# A minibinder against a Pseudovibrio protein phosphatase

The target is serine/threonine-specific protein phosphatase 2 from Pseudovibrio axinellae, possibly just one domain of it. Its site comprises several strands, a neighbouring helix and surrounding loops, including a proline-rich stretch near the N-terminus.

Target sequence: MNTLQKPYPTLPEGTRIYATGDIHGRYDLLEVMGKAIESNLTKRPVADPASIFLSDYIDRGPDSRKVIEFFLNHHQRTPQQICLKGNHEASLLEFLENPSTLYHWEGLGGLETLSSYGLSEHNLFSSDGAASVQTLFKDTLPKSHKDFFKSL

Starting binder, 68 residues: MLRVLHVNEEGELSEVEIDPSDVAEFRREHPGVIPLVIFPDQAYGDEVAAIGRIYLEAVERGEIRVSR

In silico complex, binder last:
């Protein structure tokens, strides 16, 4: 049972949570934070550290693909990681099923995510429309990355 | 007080102490990658409590292993 006894729960002794949010394709900044977390844990060890990533990993920034690779590469497995699902990640998954949702995702910064996976400006703005973009994205999106998004 | 690690848009790392009730305002005032580090022993304010609940639920689901 997920019982919080009061509005201000007390975590078990020996627990530390590193919560990181709003990465939005900034792999350069995520890398700095990952090293800061490792350093903090080394200097101040605890028995049960965990990292929580608060969604919004993709879109807007330039390196969404590298952000997902960061999560897959075991860099954050000490401490154990939890990745939450946000509207940006849901929009990517929706686009994989329904190309007509591209315009909504574009408004969230999805073109930058598509570009980070290798779609060129000509691919993205071709007259062939959203179905063509979806086909190209499906061809370039690694299976491990698709599985990551589906696991959220 | 919470210890918050913050990386600004230039990649500069800082560590600050904030009142837990100010977490939401702090996040609004520091756009970009704004990490929140929750240290052990205390949970204050609604934002910190929500993060604690997420952790505890993950432990219950077996997604996080604990030493006890």
């Amino acid at each position: 049972m997920n019982t919080l006894q009061k509005p201000y729960p007390t975590l078990p002794e020996g627990t530390r949570i590193y919560a990181t949010g709003d990465i939005h394709g900034r792999y350069d900044l995520l890398e700095v934070m990952g090293k800061a977390i490792e350093s903090n844990l080394t200097k101040r060890p605890v028995a049960d550290p965990a990292s929580i990533f608060l969604s919004d990993y993709i879109d807007r920034g330039p390196d969404s693909r590298k952000v997902i690779e960061f999560f897959l590469n075991h860099h954050q497995r000490t401490p154990q990681q939890i990745c939450l699902k946000g509207n940006h990640e849901a929009s990517l998954l929706e686009f994989l099923e329904n190309p007509s949702t591209l315009y909504h995702w574009e408004g969230l910064g999805g073109l930058e995510t598509l570009s980070s996976y290798g779609l060129s400006e000509h691919n993205l703005f071709s007259s062939d429309g959203a179905a063509s973009v979806q086909t190209l994205f499906k061809d370039t999106l690694p299976k491990s990355h698709k599985d990551f998004f589906k696991s959220l | 007080m919470l210890r918050v690690l913050h990386v600004n848009e230039e990649g500069e790392l800082s560590e600050v102490e904030i009142d837990p009730s100010d977490v939401a305002e702090f996040r609004r005032e520091h756009p970009g990658v704004i990490p929140l580090v929750i240290f052990p022993d205390q949970a204050y304010g609604d934002e910190v409590a929500a993060i604690g609940r997420i952790y505890l639920e993950a432990v219950e689901r077996g997604e996080i292993r604990v030493s006890r």

All structures and outcomes here are computed: each verdict comes from how a predicted interface is rated, with no experiment behind it. Each variant is made from, and compared with, the best design so far, called the incumbent. Mutations always refer to the binder.

## Strand 3 and the C-terminal loop

I64A shortens a residue in the binder's C-terminal loop that rests against target Gln80 and Ile82. The variant scores below the incumbent. Ala64 reaches only Ile82, and the backbone hydrogen bonds from binder Arg65 and Ser67 to target Gln80 and Asp48 disappear. The larger side chain probably holds this loop in place.

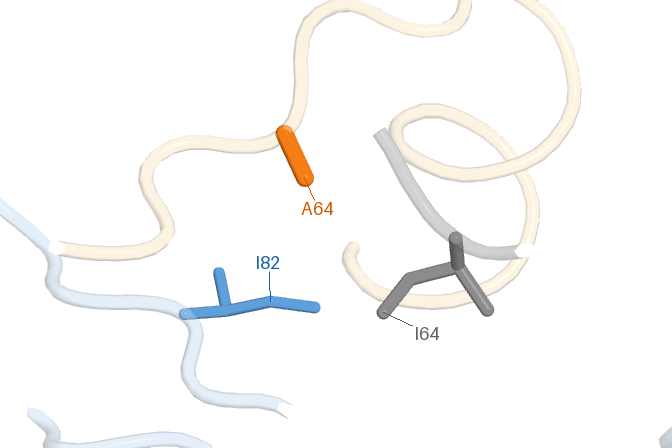
I64A beside target Ile82, with the old binder laid onto the new pose, the old side chain gray, the new one orange and the target blue. Dashes in these pictures mark polar contacts in a single prediction; the text goes by what most predictions agree on, which may be fewer bonds.

V37I + I54G changes a strand 3 valine lying against target Tyr18 and a helix 2 isoleucine touching target Ile52 and Leu84. Predicted affinity is lower. Ile37 makes a backbone hydrogen bond with target Ala19, while Gly54 has no lasting contact. Glycine removes hydrophobic surface and tends to weaken helices, a plausible cause, though neither mutation is tested alone.

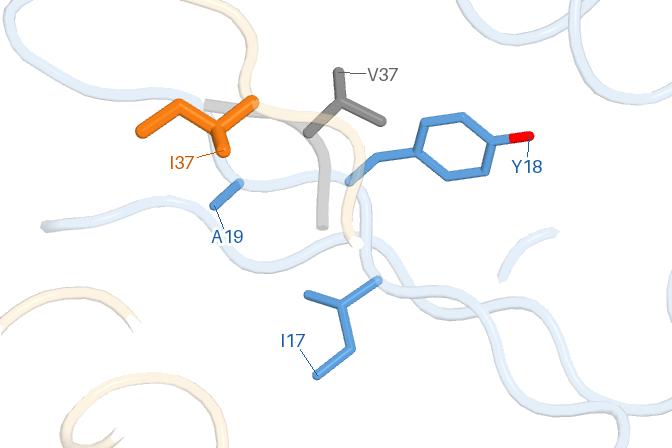
V37I with target Ile17, Tyr18 and Ala19.

I38Y + S67M replaces an isoleucine that pairs backbones with target Ile17 and leans on it, and a serine that bonds to target Asp48 through both side chain and backbone. The variant scores level with the incumbent and is not kept. Tyr38 preserves the Ile17 contacts, touches target Leu11 and bonds to the backbone of target Pro9; Met67 retains only the backbone bond. Gains and losses may cancel, or both may be minor.

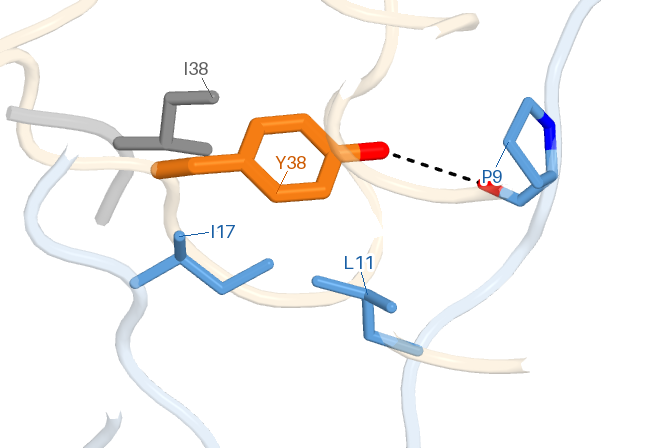
I38Y with target Pro9, Leu11 and Ile17.

## Helix 2 and the outlying contacts

Y55D puts an acid in place of the helix 2 tyrosine that nestles against target Thr15, Ile17 and Ala50. The modelled interface deteriorates sharply. The binder can no longer be placed reliably, probably because a short, charged side chain cannot cover this largely nonpolar patch and is costly to shield from water.

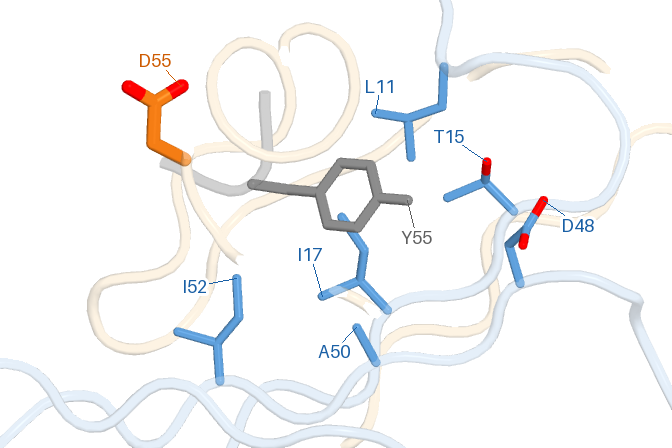
Y55D laid onto the earlier design's pose, near target Thr15, Ile17 and Ala50.

G11Y adds a ring to strand 2, where the glycine only grazes target Leu29 and Val32. Predicted affinity is essentially unchanged. Tyr11 meets target Leu29 and hydrogen-bonds to target Asp28, while binder Glu9 trades its backbone bond to target Arg26 for a salt bridge. Binder Ile54 loses target Ile52. Extra contacts evidently need not add up to a gain.

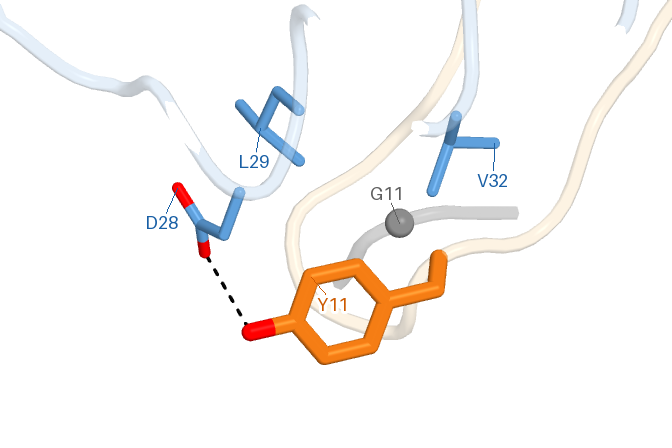
G11Y with target Asp28, Leu29 and Val32.

Y44L + L56R alters a loop tyrosine that brushes target Tyr8 and a helix 2 leucine resting on target Pro12. The modelled interface holds steady. Leu44 skims target Thr10, and Arg56 hydrogen-bonds to that residue's backbone. A polar contact may be able to substitute for a hydrophobic one at this edge.

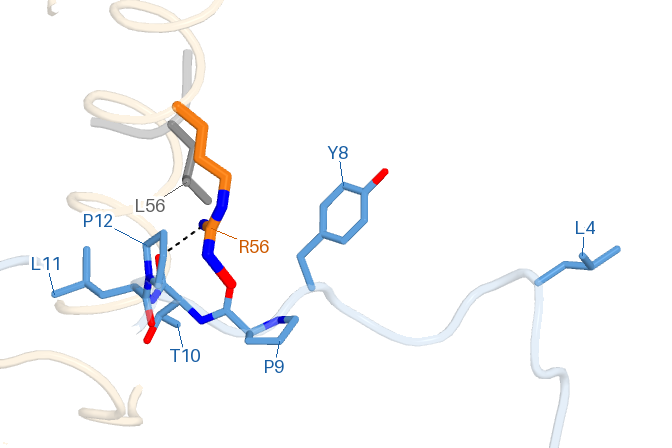
L56R beside the target stretch from Tyr8 to Pro12.

I64T + V66Y revisits the isoleucine against target Gln80 and Ile82, along with a valine that hardly reaches target Asp48. Together they are predicted to diminish binding. Tyr66 finds target Leu72, His75 and Gln81, but Thr64 keeps only Ile82, and the loop's backbone bonds to Gln80 and Asp48 vanish. The resemblance to I64A suggests that shrinking position 64 contributes.

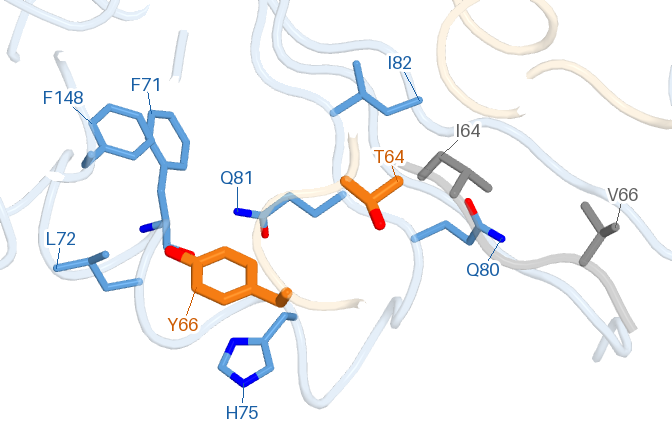
I64T + V66Y, with the old binder laid onto the new pose, near target Leu72, His75, Gln81 and Ile82.

R27Q removes a helix 1 charge in slight contact with target Asp22 and Leu54. The variant scores on a par with the incumbent. Gln27 makes no persistent contact; elsewhere, binder Asp41 gains target Glu13 and Gly14, and binder Ile51 loses target Ala19. The arginine seems to contribute little in this design.

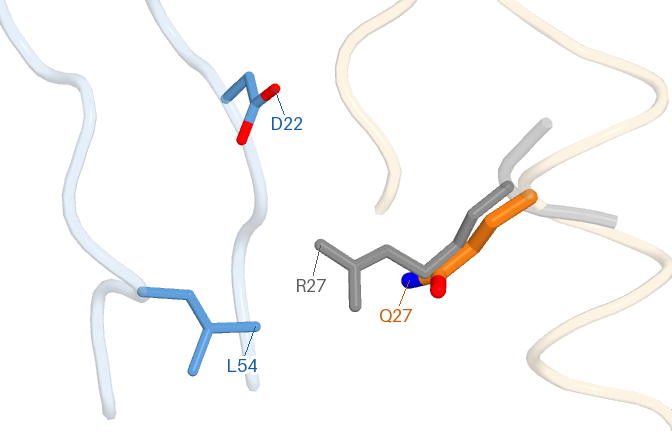
R27Q with target Asp22 and Leu54.

L56N + S67V exchanges the leucine on target Pro12 and the serine bonded to target Asp48. This pair scores below the incumbent. Asn56 only skirts target residues 9 to 12, and Val67 keeps just the backbone bond. Methionine lost the same side-chain bond in a neutral variant, so suspicion falls on the short, polar asparagine, although valine could also be responsible.

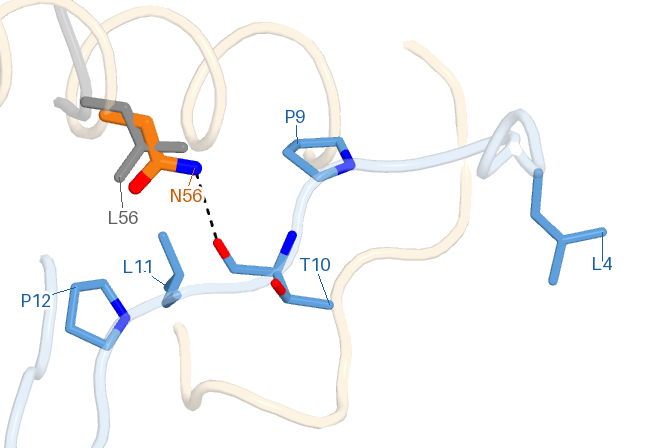
L56N with target Pro9, Thr10, Leu11 and Pro12.

Y55R tries a long, positive side chain in place of the tyrosine on target Thr15, Ile17 and Ala50. Predicted affinity is far lower. No dependable binding arrangement emerges. With either charge faring so poorly, the patch appears to need a bulky, uncharged partner.

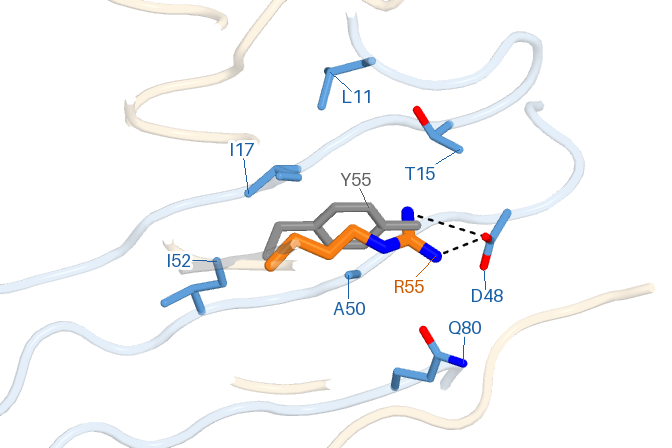
Y55R near target Thr15, Ile17 and Ala50.

## The helices and their flanking loops

G45V adds a branched side chain to the loop before helix 2, where the glycine lightly touches target Tyr8. The modelled interface deteriorates. Val45 engages Tyr8 no better, and binder Ile54 loses target Ile52, as it also did in the neutral G11Y. The contacts explain little here; the loop may need glycine's backbone freedom.

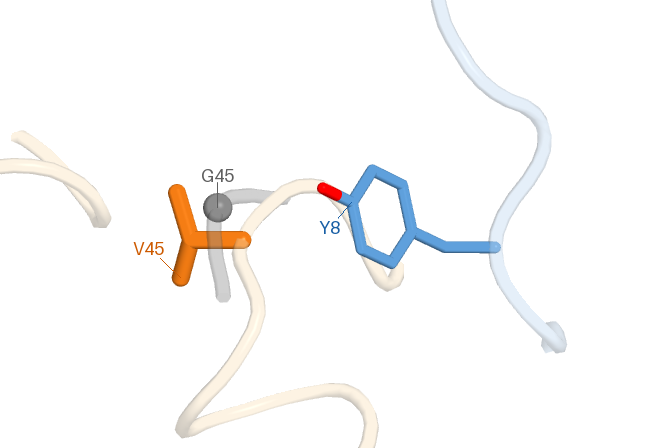
G45V beside target Tyr8.

L13R + R53F replaces a strand 2 leucine lying on target Ala36 and a helix 2 arginine with no regular target partner. The variant scores far below the incumbent. Its placement is too uncertain to read contacts from. A charge against the target's hydrophobic helix face could be the cause, but so could the newly introduced phenylalanine.

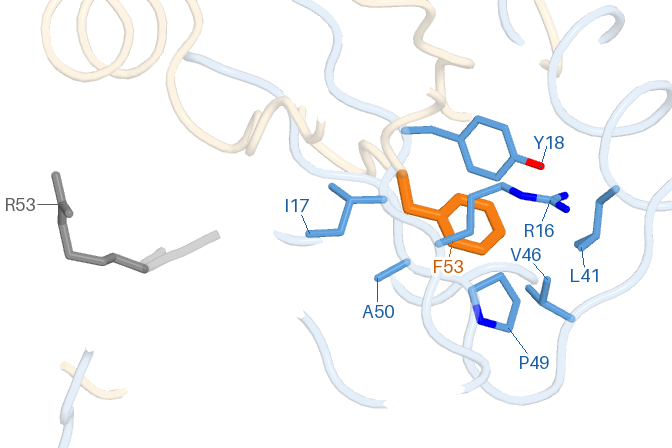
R53F laid onto the earlier design's pose, near target Arg16, Ile17 and Tyr18.

R65H changes a loop residue whose backbone bonds to target Gln80. Predicted affinity stays about the same. His65 keeps that bond, as one might expect of an interaction that does not use the side chain.

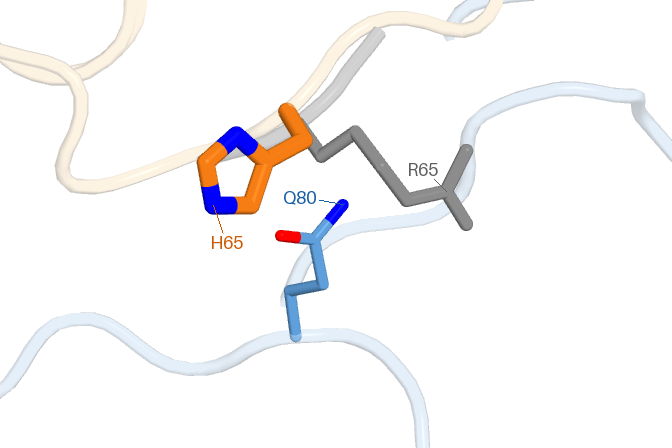
R65H beside target Gln80.

A58P swaps a helix 2 alanine that sits against target Ile82. The mutation is predicted to diminish binding. Pro58 has no stable contact and the binder shifts: its Asp41 gains a salt bridge to target Arg16, but its Ile51 and Ile54 lose target Ala19, Ile52 and Leu84. Proline lacks the amide hydrogen that a helix uses, so it probably distorts this face.

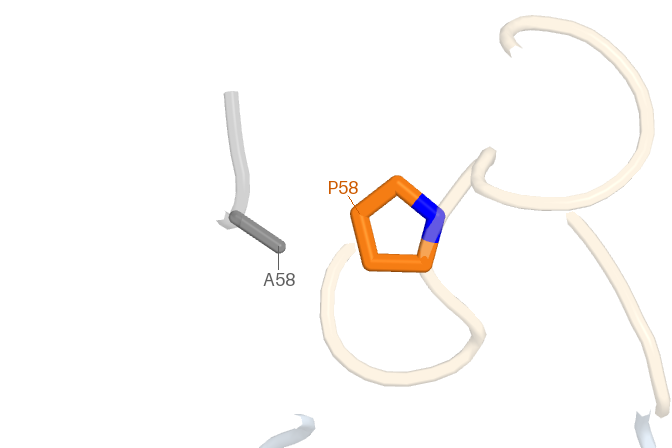
A58P, with the old binder laid onto the new pose and no target residue near enough to draw.

A43V + G52A enlarges a loop alanine that grazes target Tyr8 and a helix 2 glycine just within reach of target Leu11 and Ile17. The modelled interface improves greatly, and this variant becomes the incumbent. Val43 settles against target Pro9 and Leu11, and Ala52 also meets Leu11. Binder Pro40 gains target Leu11 and Pro12, and binder Tyr44 gains target Tyr8, though binder Leu56 loses Pro12. The added carbons seem to fill space around Leu11, and alanine may steady the helix, but the credit cannot be divided.

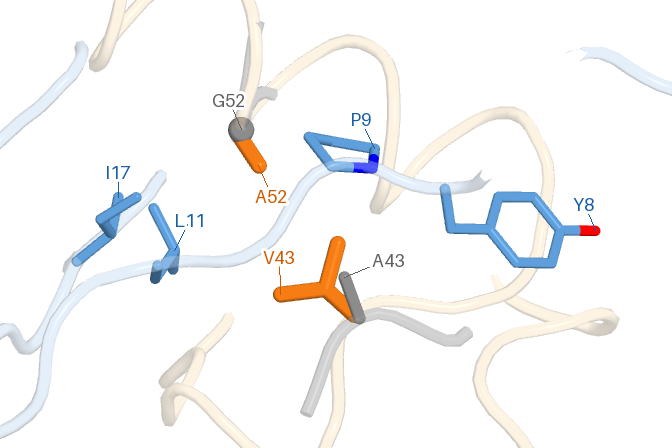
A43V + G52A with target Tyr8, Pro9, Leu11 and Ile17.

E63R reverses the charge of a loop residue in glancing contact with target Gln80. The variant scores above the incumbent and replaces it. Arg63 only brushes target Gln80 and Ile82, while contacts shift around strand 3, so no direct interaction explains the gain. A more favourable charge balance on this acidic binder is one possibility.

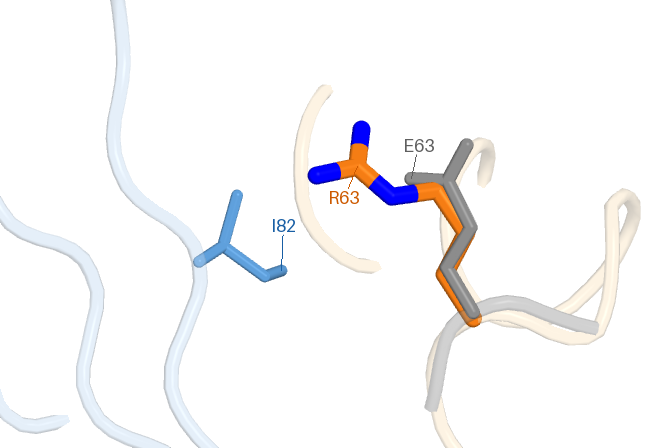
E63R beside target Ile82.

## The strands and the tail

L5V shortens a strand 1 leucine that, in the incumbent, touches target Ala36 and Asn40. Predicted affinity is lower. Val5 scarcely reaches target Met33, and binder Leu13 moves from target Ala36 to Val32. Leucine's length is probably needed to span the gap to this helix.

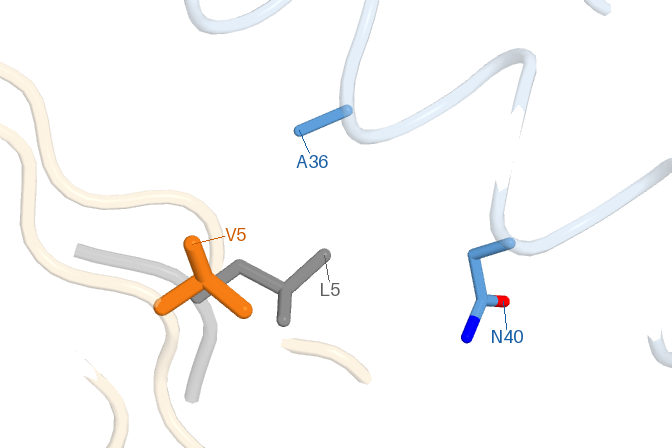
L5V with target Ala36 and Asn40.

S67W puts a large ring in place of the serine, which now bonds to target Asp48 and the backbone of target Ala47. The modelled interface deteriorates. Trp67 instead meets target His75 and pairs backbones with target Pro79, while binder Arg65 switches from target Gln80 to Gln81. Since methionine kept the Asp48 backbone bond in a neutral variant, rerouting the tail is a likelier cause than losing the hydroxyl alone.

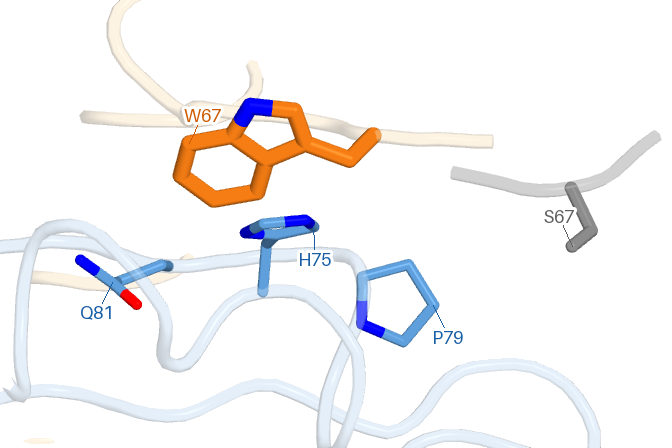
S67W, with the old binder laid onto the new pose, near target His75, Pro79 and Gln81.

P35T replaces a strand 3 proline that rests on target Met33. It is predicted to boost binding and is carried forward. Thr35 keeps Met33, adds target Tyr18, Thr20 and Ile37, and hydrogen-bonds to Thr20. Threonine suits strands and offers both a methyl and a hydroxyl, which probably fits this mixed surface.

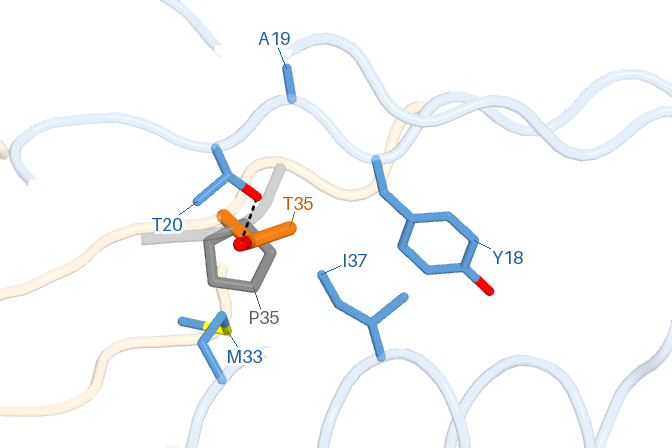
P35T with target Tyr18, Ala19, Thr20, Met33 and Ile37.

## What the target wants

The best design carries P35T + A43V + G52A + E63R. It scores far above the start, and its interface is predicted with confidence.

Final sequence: MLRVLHVNEEGELSEVEIDPSDVAEFRREHPGVITLVIFPDQVYGDEVAAIARIYLEAVERGRIRVSR

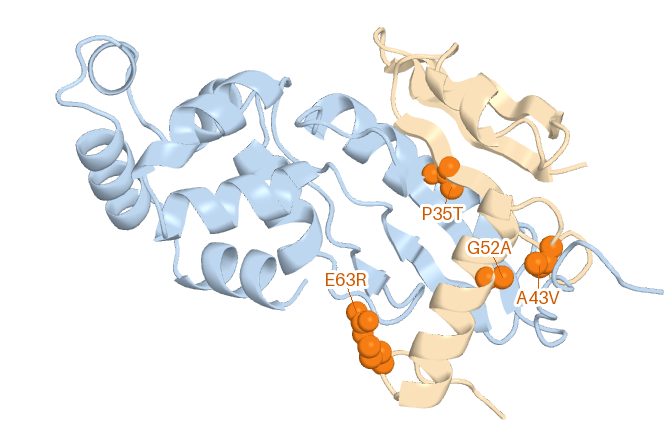
The final complex, with the target pale blue, the binder pale orange and the side chains that differ from the start as orange spheres.

The predictions favor a binder strand paired along the target's own, with binder Ile34, Leu36 and Ile38 bonding to the backbones of target Gly21, Ala19 and Ile17, and threonine at binder position 35 reaching target Thr20.

Hydrophobic side chains flank that pairing. On the binder, Tyr55 covers the patch around target Ile17, Val43 and Ala52 together close in on target Leu11, and Leu5, Val7 and Leu13 lie against the target's helix. Binder Ile54, Ala58 and Ile64 meet target Leu84 or Ile82, while the tail bonds to target Gln80 and Asp48. Arginine is favored over glutamate at binder position 63, for unclear reasons.

The predictions argue most strongly against a charge at binder position 55 and the L13R + R53F combination. They also disfavor shorter side chains at 5 and 64, valine at 45, proline at 58 and tryptophan at 67. Modest additions that complete existing packing fare better here than large rings reaching for new partners.